# Nanobody designs against a Funneliformis lipid transfer protein

The target is the phosphatidylglycerol/phosphatidylinositol transfer protein from Funneliformis: MGTVYTYGSIIPPTKLQVTFSPEVPVAGQMDEVTISGKFTKDITENTELVVAFIDSNGAALADPTKLPACTGSGCSIKAGEQYTQTVEIQAPDSIPHSTDIFIVMGNSKTDVIGCAYVKL

The starting nanobody, numbered sequentially along its chain: QVKLQQSGGGLVQPGGSLRLSCAASESSGFVFFMGWYRQAPGNQRELVATIFGNGDIRYADSVKGRFTISRDNAKNTVYLQMNNLEPGDTAVYYCNLFALVDDFDLENYWGQGTQVTVSS

A model of the two together, with the target as the first chain:
């Protein structure tokens, strides 16, 4: 039996702190995303980030971007330690008004460490 | 893979009420939001209501105060209570679910639609 997040539970996983540079992603351009926080689980070289841009119709504006959350062989940030990473993402070629950005960090669909969504 | 089972809908007079239901198959993953969209003939699909995992709710301006989205976590089901229906609410209503899936990726799922007709 898996964990289902949508049904009123928002406390675990931990909210990611997320900033963008430029602050509003520009269509078709690379954007620097800084993700940070202190989490209850270790972040290792096998931990991943996924970023998705979703339009007001619920459709993905591009294939989601999947990246390592922790780079370098043997990378490890222990539970309770400060995590901070800056990654580059390719913004979709079109970013309509009311686009949402979803960011998830975890090890699998049932082992999510942190998440956030950003309303544009 | 998640399946969405829609029910409800039908024919109603102006001022009437209907309740739509959308049950998600049991998911072993993380669900970001569920919601309702609608499409009338000759129009683009539009958002009606979304309920996010943290409890945030978003409504289209055209339905605020008349429609209420809710969920039952035990049944993995989202509902749309539609009150004071108007002919302009006539459309096919689609349930939508956005989730983390296998290979740590993000996907949308859509129900097959249910007809709502408001006529005198």
């Amino acid at each position: 039996m898996g964990t289902v997040y949508t049904y009123g539970s928002i406390i675990p996983p931990t909210k990611l702190q997320v900033t963008f540079s430029p602050e509003v992603p520009v269509a078709g351009q690379m954007d620097e995303v800084t993700i940070s926080g202190k989490f209850t689980k270790d972040i290792t070289e096998n931990t991943e980030l996924v970023v998705a841009f979703i339009d007001s119709n619920g459709a993905a504006l591009a294939d989601p971007t999947k990246l390592p959350a922790c780079t370098g062989s043997g990378c490890s940030i222990k539970a309770g330690e400060q995590y901070t990473q800056t990654v580059e993402i390719q913004a979709p070629d079109s970013i309509p008004h009311s686009t949402d950005i979803f960011i998830v960090m975890g090890n699998s669909k049932t082992d999510v460490i942190g998440c956030a969504y950003v309303k544009l | 893979q998640v399946k969405l089972q829609q029910s409800g809908g039908g024919l109603v007079q102006p001022g009437g009420s209907l309740r739509l239901s959308c049950a998600a198959s049991e998911s072993s993953g993380f669900v970001f939001f569920m919601g309702w969209y609608r499409q009338a003939p000759g129009n683009q699909r539009e958002l009606v209501a979304t309920i996010f995992g943290n409890g945030d709710i978003r409504y289209a301006d055209s339905v605020k105060g008349r429609f209420t989205i809710s969920r039952d976590n035990a049944k993995n089901t989202v509902y749309l209570q539609m009150n004071n229906l108007e002919p302009g609410d006539t459309a096919v209503y689609y349930c939508n679910l956005f989730a983390l899936v296998d290979d740590f990726d993000l996907e949308n799922y859509w129900g097959q639609g249910t007809q709502v007709t408001v006529s005198s």

All structures and binding effects here are computed predictions, not experimental measurements.

## The N-terminal stretch and the sheet

Does E26Y+S27Q+V31P make this binder stickier to the target? No, it is predicted to be less sticky. In CDR1, Q27 gains a backbone hydrogen bond with target T3, while position 26 still has no lasting contact. P31 rests against target Y7 but loses valine's backbone hydrogen bond to target T6, and the pose shifts. Proline's missing backbone NH may contribute.

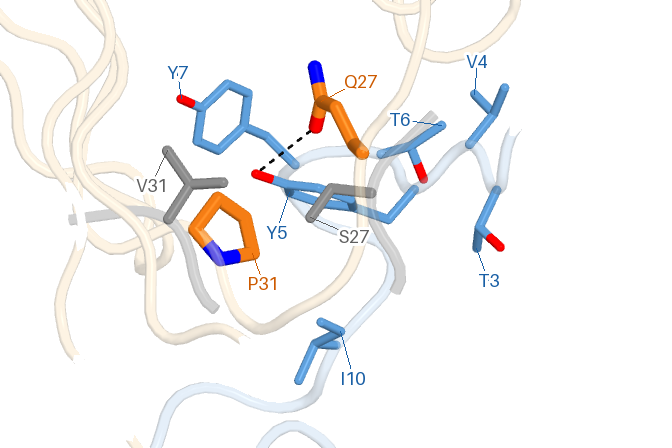
V31P and S27Q near target T3, T6 and Y7, with old side chains gray, new ones orange and target residues blue. Here and below, any dashes link polar atoms that lie close in one sampled model; the text counts only contacts that most of the models share.

True or false: the D56S+L97R+L106F variant binds less tightly than the running best, still the starting design. True, in the prediction. S56 in CDR2 drops the hydrogen bond to target Y117, a plausible cost. In CDR3, position 97 stays out of contact, and F106 covers the same target V50, A52 and P64 as leucine.

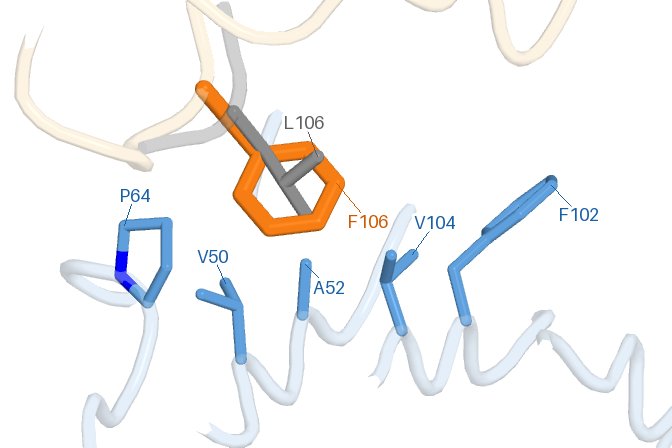
L106F beside target V50, A52 and P64.

Does F104M help or hurt? It helps predicted binding and becomes the running best. The CDR3 phenylalanine touches a broad patch, including target E48, V50, K66, G106 and S108; methionine keeps only V50, G106 and S108. Binder L100 gains contact with target V104, and binder R58 with target K119. A flexible side chain may fit this partly polar surface more easily than a ring.

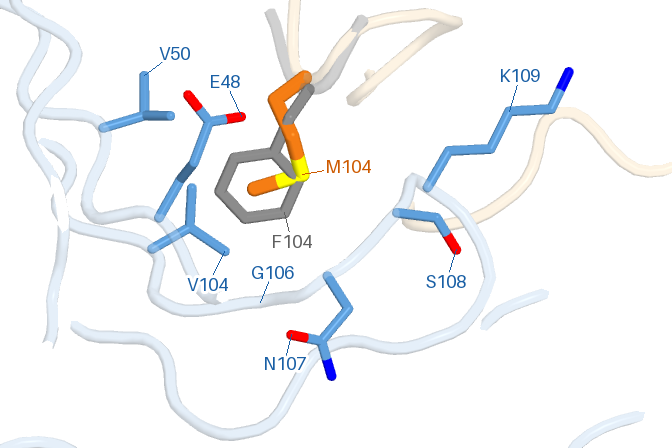
F104M among target E48, V50, G106 and S108.

## Around target K66 and K109

What's the binding verdict on G53N+V101P+D105P? Very unfavorable: predicted binding is far weaker, with no reliable pose. Beforehand, binder G53 and V101 only graze the target, while binder D105 forms a salt bridge with target K66. Removing that charge or stiffening CDR3 with prolines could be responsible.

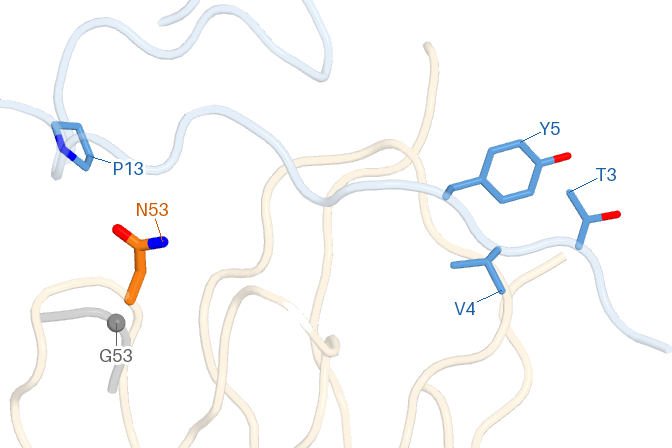
G53N near target T3, V4 and Y5.

Does F33L+L100G+D105V make the binder stickier? No, it is predicted to be far less sticky, and its placement is uncertain. The substitutions remove the ring lying on target F102, the leucine against target V104 and K109, and the acid paired with target K66. Their separate costs are unknown.

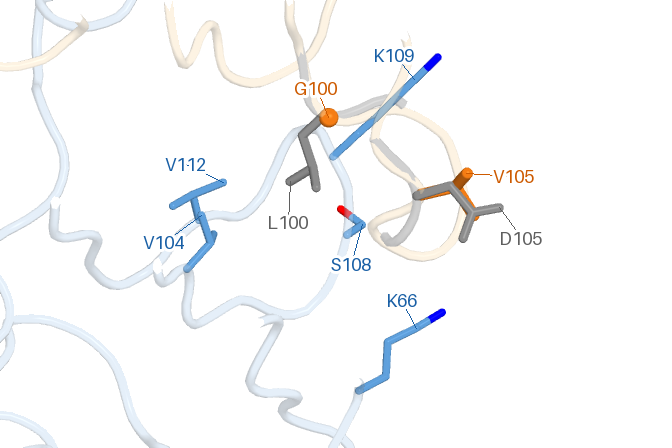
L100G and D105V near target K66, V104 and K109.

## CDR1 and the patch around target P13

True or false: F30L+F52G+N54R binds less tightly than the running best. True, and by a wide predicted margin. L30 keeps phenylalanine's contacts, including target P13, V112 and C115, but loses its backbone hydrogen bond with target K109. G52 gives up the packing on target F102 and Y117, and binder D56 loses its bond to Y117. R54's new hydrogen bond to target Y5 apparently cannot compensate.

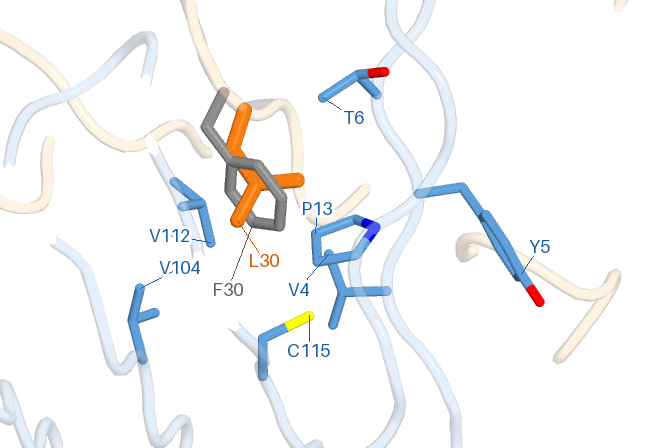
F30L beside target P13, V112 and C115.

Does S27D+F33L+G53P help or hurt? It hurts predicted binding. D27 only brushes target K109, L33 still meets target F102, and P53 loses glycine's light touch on target V4 and Y5. The pose shifts, and binder F30, F32 and N54 lose contacts at the target's N-terminus, perhaps because proline reshapes CDR2.

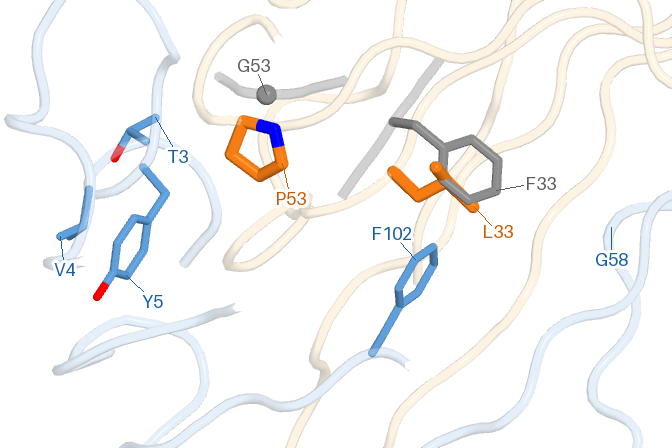
G53P and F33L with target V4, Y5 and F102.

What's the verdict on F30W+D103G+L106I? Unfavorable: weaker predicted binding. The bulkier W30 stays on target P13, V112 and C115 but trades target V4 and T6 for G8, possibly a poorer fit. G103 preserves the backbone hydrogen bond to target K66, and I106 keeps target V50 and P64.

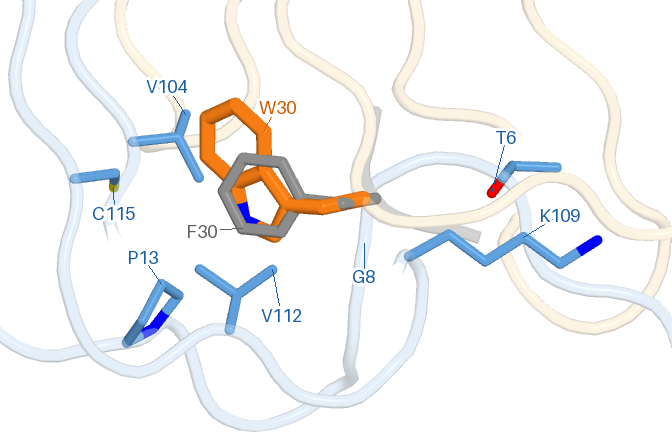
F30W among target T6, G8, P13, V112 and C115.

Does G29L make the binder stickier? No, it is predicted to be about equally sticky and is not kept. Like glycine, leucine only skims target T6. Binder E26 gains a salt bridge with target K109 while binder F30 loses its backbone bond there, so the changes may cancel.

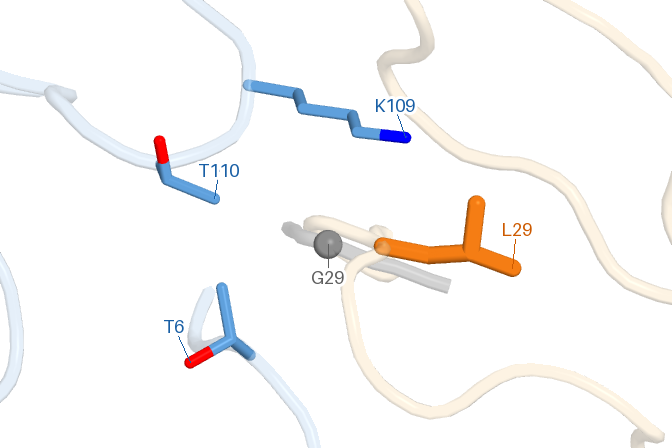
G29L near target T6, K109 and T110.

## CDR2 and the surface around target Y117

True or false: F32L+N54D+D56E binds less tightly than the running best. False; it is predicted to bind more tightly and becomes the running best. L32 retains target F102 and V104 but releases V4. Where N54 merely rests on target T3, D54 adds a backbone hydrogen bond with it and a hydrogen bond to target Y117. The longer E56 keeps its bond to Y117 and also lies against it. Acids plausibly suit the tyrosine hydroxyl, though no substitution is isolated.

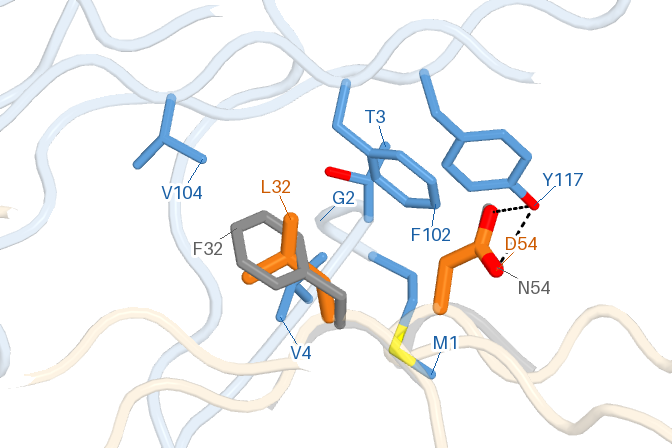
N54D and F32L with target T3, F102, V104 and Y117.

Does G53I+E56Y+L106Y help or hurt? It hurts, the prediction says. Y106 extends leucine's contacts to target A52 and V104 and hydrogen-bonds to the backbone of target V50. However, I53 loses glycine's backbone bond with target T3, and Y56 leaves target Y117 for K119. These CDR2 losses may outweigh the added packing.

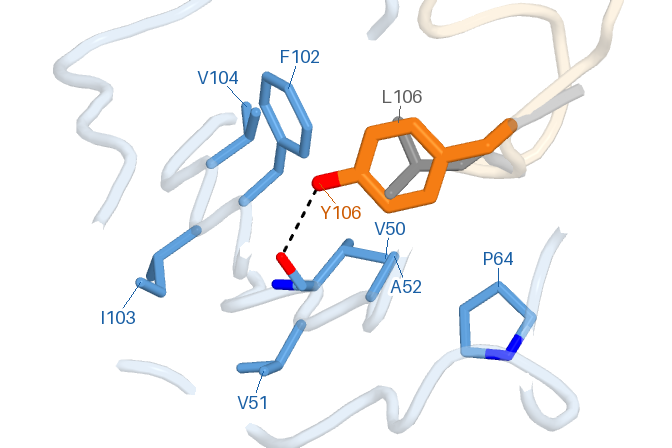
L106Y beside target V50, A52, P64 and V104.

What's the verdict on G29L+F33K+F52Y? Favorable: stronger predicted binding, and a new running best. Y52 keeps target F102 and Y117, reaches target K119 and hydrogen-bonds to target D100, a natural use for its added hydroxyl. K33 still leans on F102 but lets go of target I54. L29 now makes a backbone hydrogen bond with target Y7. G29L alone was neutral earlier, but the credit here cannot be divided.

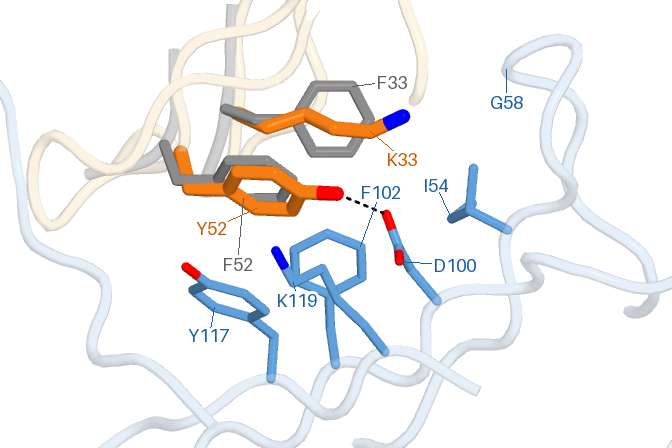
F52Y and F33K with target I54, D100, F102, Y117 and K119.

Does S27N+G53K+L100G make the binder stickier? No, less sticky in the model. Position 27 remains unengaged, K53 reaches target Y7, and G100 gives up most of leucine's contact with target K109. Binder R58 also loses its salt bridge with target D100. Either loss could matter.

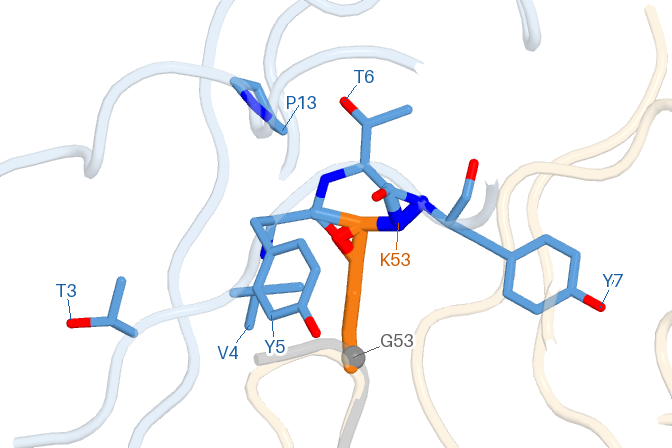
G53K near target T3, Y5 and Y7.

## The hydrophobic patches and their charged edges

True or false: F30I+G53A+V101A binds less tightly than the running best. True, as modelled. I30 touches target S9 and abandons the whole patch F30 covers, including target V4, P13, V112 and C115, which is the likeliest cost. A53 and A101, like the residues they replace, make only glancing contact.

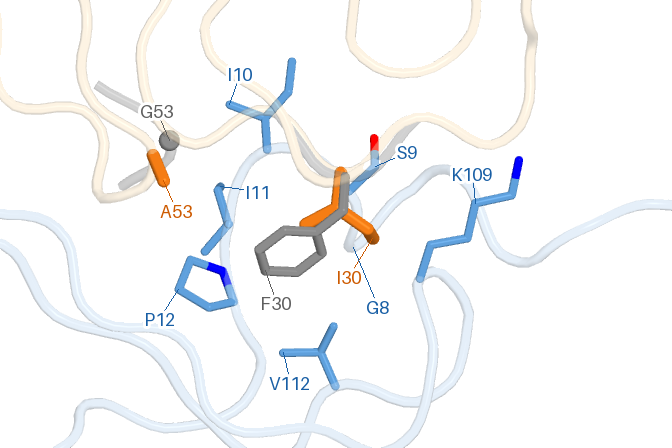
F30I and G53A near target S9, I10 and V112.

Does M34R+D103E+M104A help or hurt? It hurts predicted binding. R34 keeps methionine's contact with target Y7, but E103 loses the backbone hydrogen bond to target K66. A104 retains only target E48, leaving V50 and G106 to S108. Although methionine outdoes phenylalanine here, alanine is probably too small.

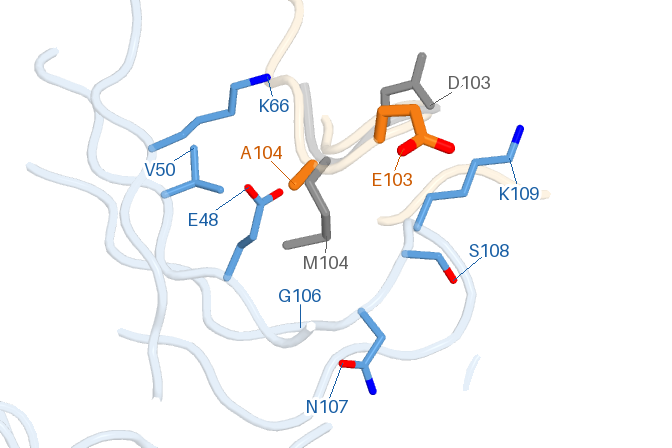
M104A and D103E near target E48, V50, K66 and S108.

What's the verdict on F30L+L32I+D105E? Very unfavorable: much weaker predicted binding. L30 loses target Y5, T6 and C115, I32 exchanges target V104 for Y117, and binder K33 and Y52 both come off target F102. E105 preserves the salt bridge with target K66, so disturbed hydrophobic packing is the more apparent explanation.

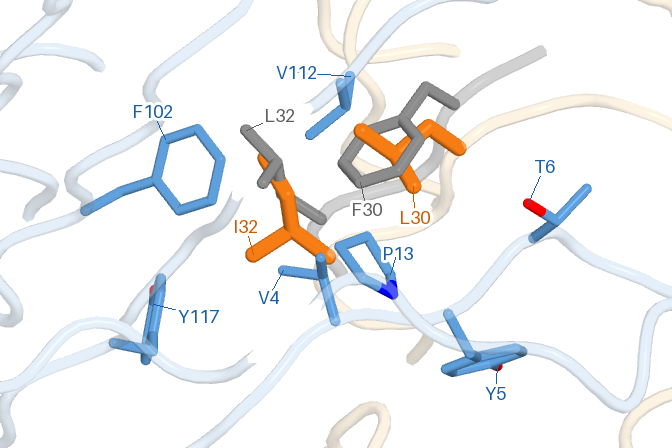
F30L and L32I with target V4, P13, F102, V112 and Y117.

Does S28D+D54N+E56D make the binder stickier? No, it is predicted to be about equally sticky and is not kept. D28 gains a salt bridge with target K109. N54 keeps the backbone bond with target T3 but loses target Y117, while D56 holds Y117 but loses the salt bridge with target K119. The new charge pair may offset these losses.

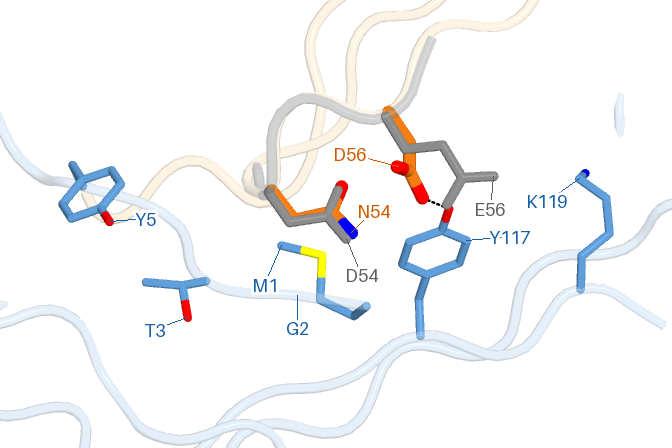
D54N and E56D near target T3, Y117 and K119.

## What the target wants

The best design overall combines F104M, F32L+N54D+D56E and G29L+F33K+F52Y, and is predicted to bind far better than the start: QVKLQQSGGGLVQPGGSLRLSCAASESSLFVLKMGWYRQAPGNQRELVATIYGDGEIRYADSVKGRFTISRDNAKNTVYLQMNNLEPGDTAVYYCNLFALVDDMDLENYWGQGTQVTVSS

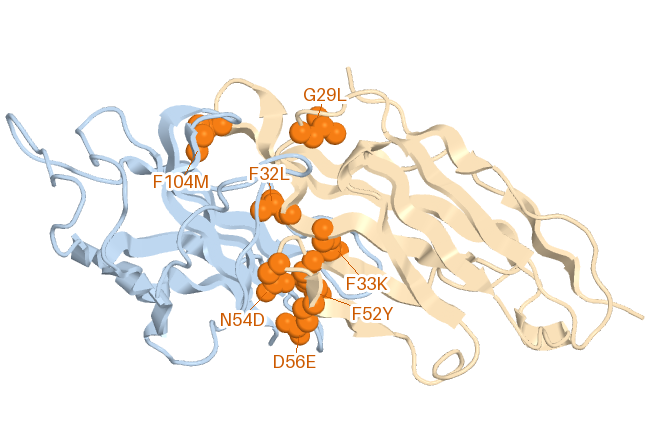
The final complex, with the target pale blue, the binder pale orange and side chains that differ from the start as orange spheres.

The predictions favor a hydrophobic center with polar edges. Binder F30 covers the patch around target P13, V112 and C115, while binder L32 and F98 meet target F102. At binder position 104, beside target V50, methionine beats phenylalanine, the only gain traced to a single substitution.

In CDR2, the favored design pairs Y52 and R58 with target D100, and the acids D54 and E56 with target Y117, with E56 also reaching target K119. In CDR3, it retains D102 against target K109, D103 and D105 against target K66, and leucines at 100 and 106.

Every design that replaces binder F30, G53, L100, D105 or L106 fares worse, though always with other substitutions present. The predictions therefore favor keeping these residues, avoiding new loop prolines and preserving side-chain packing at binder positions 52 and 104. Extra contacts alone do not ensure better predicted binding.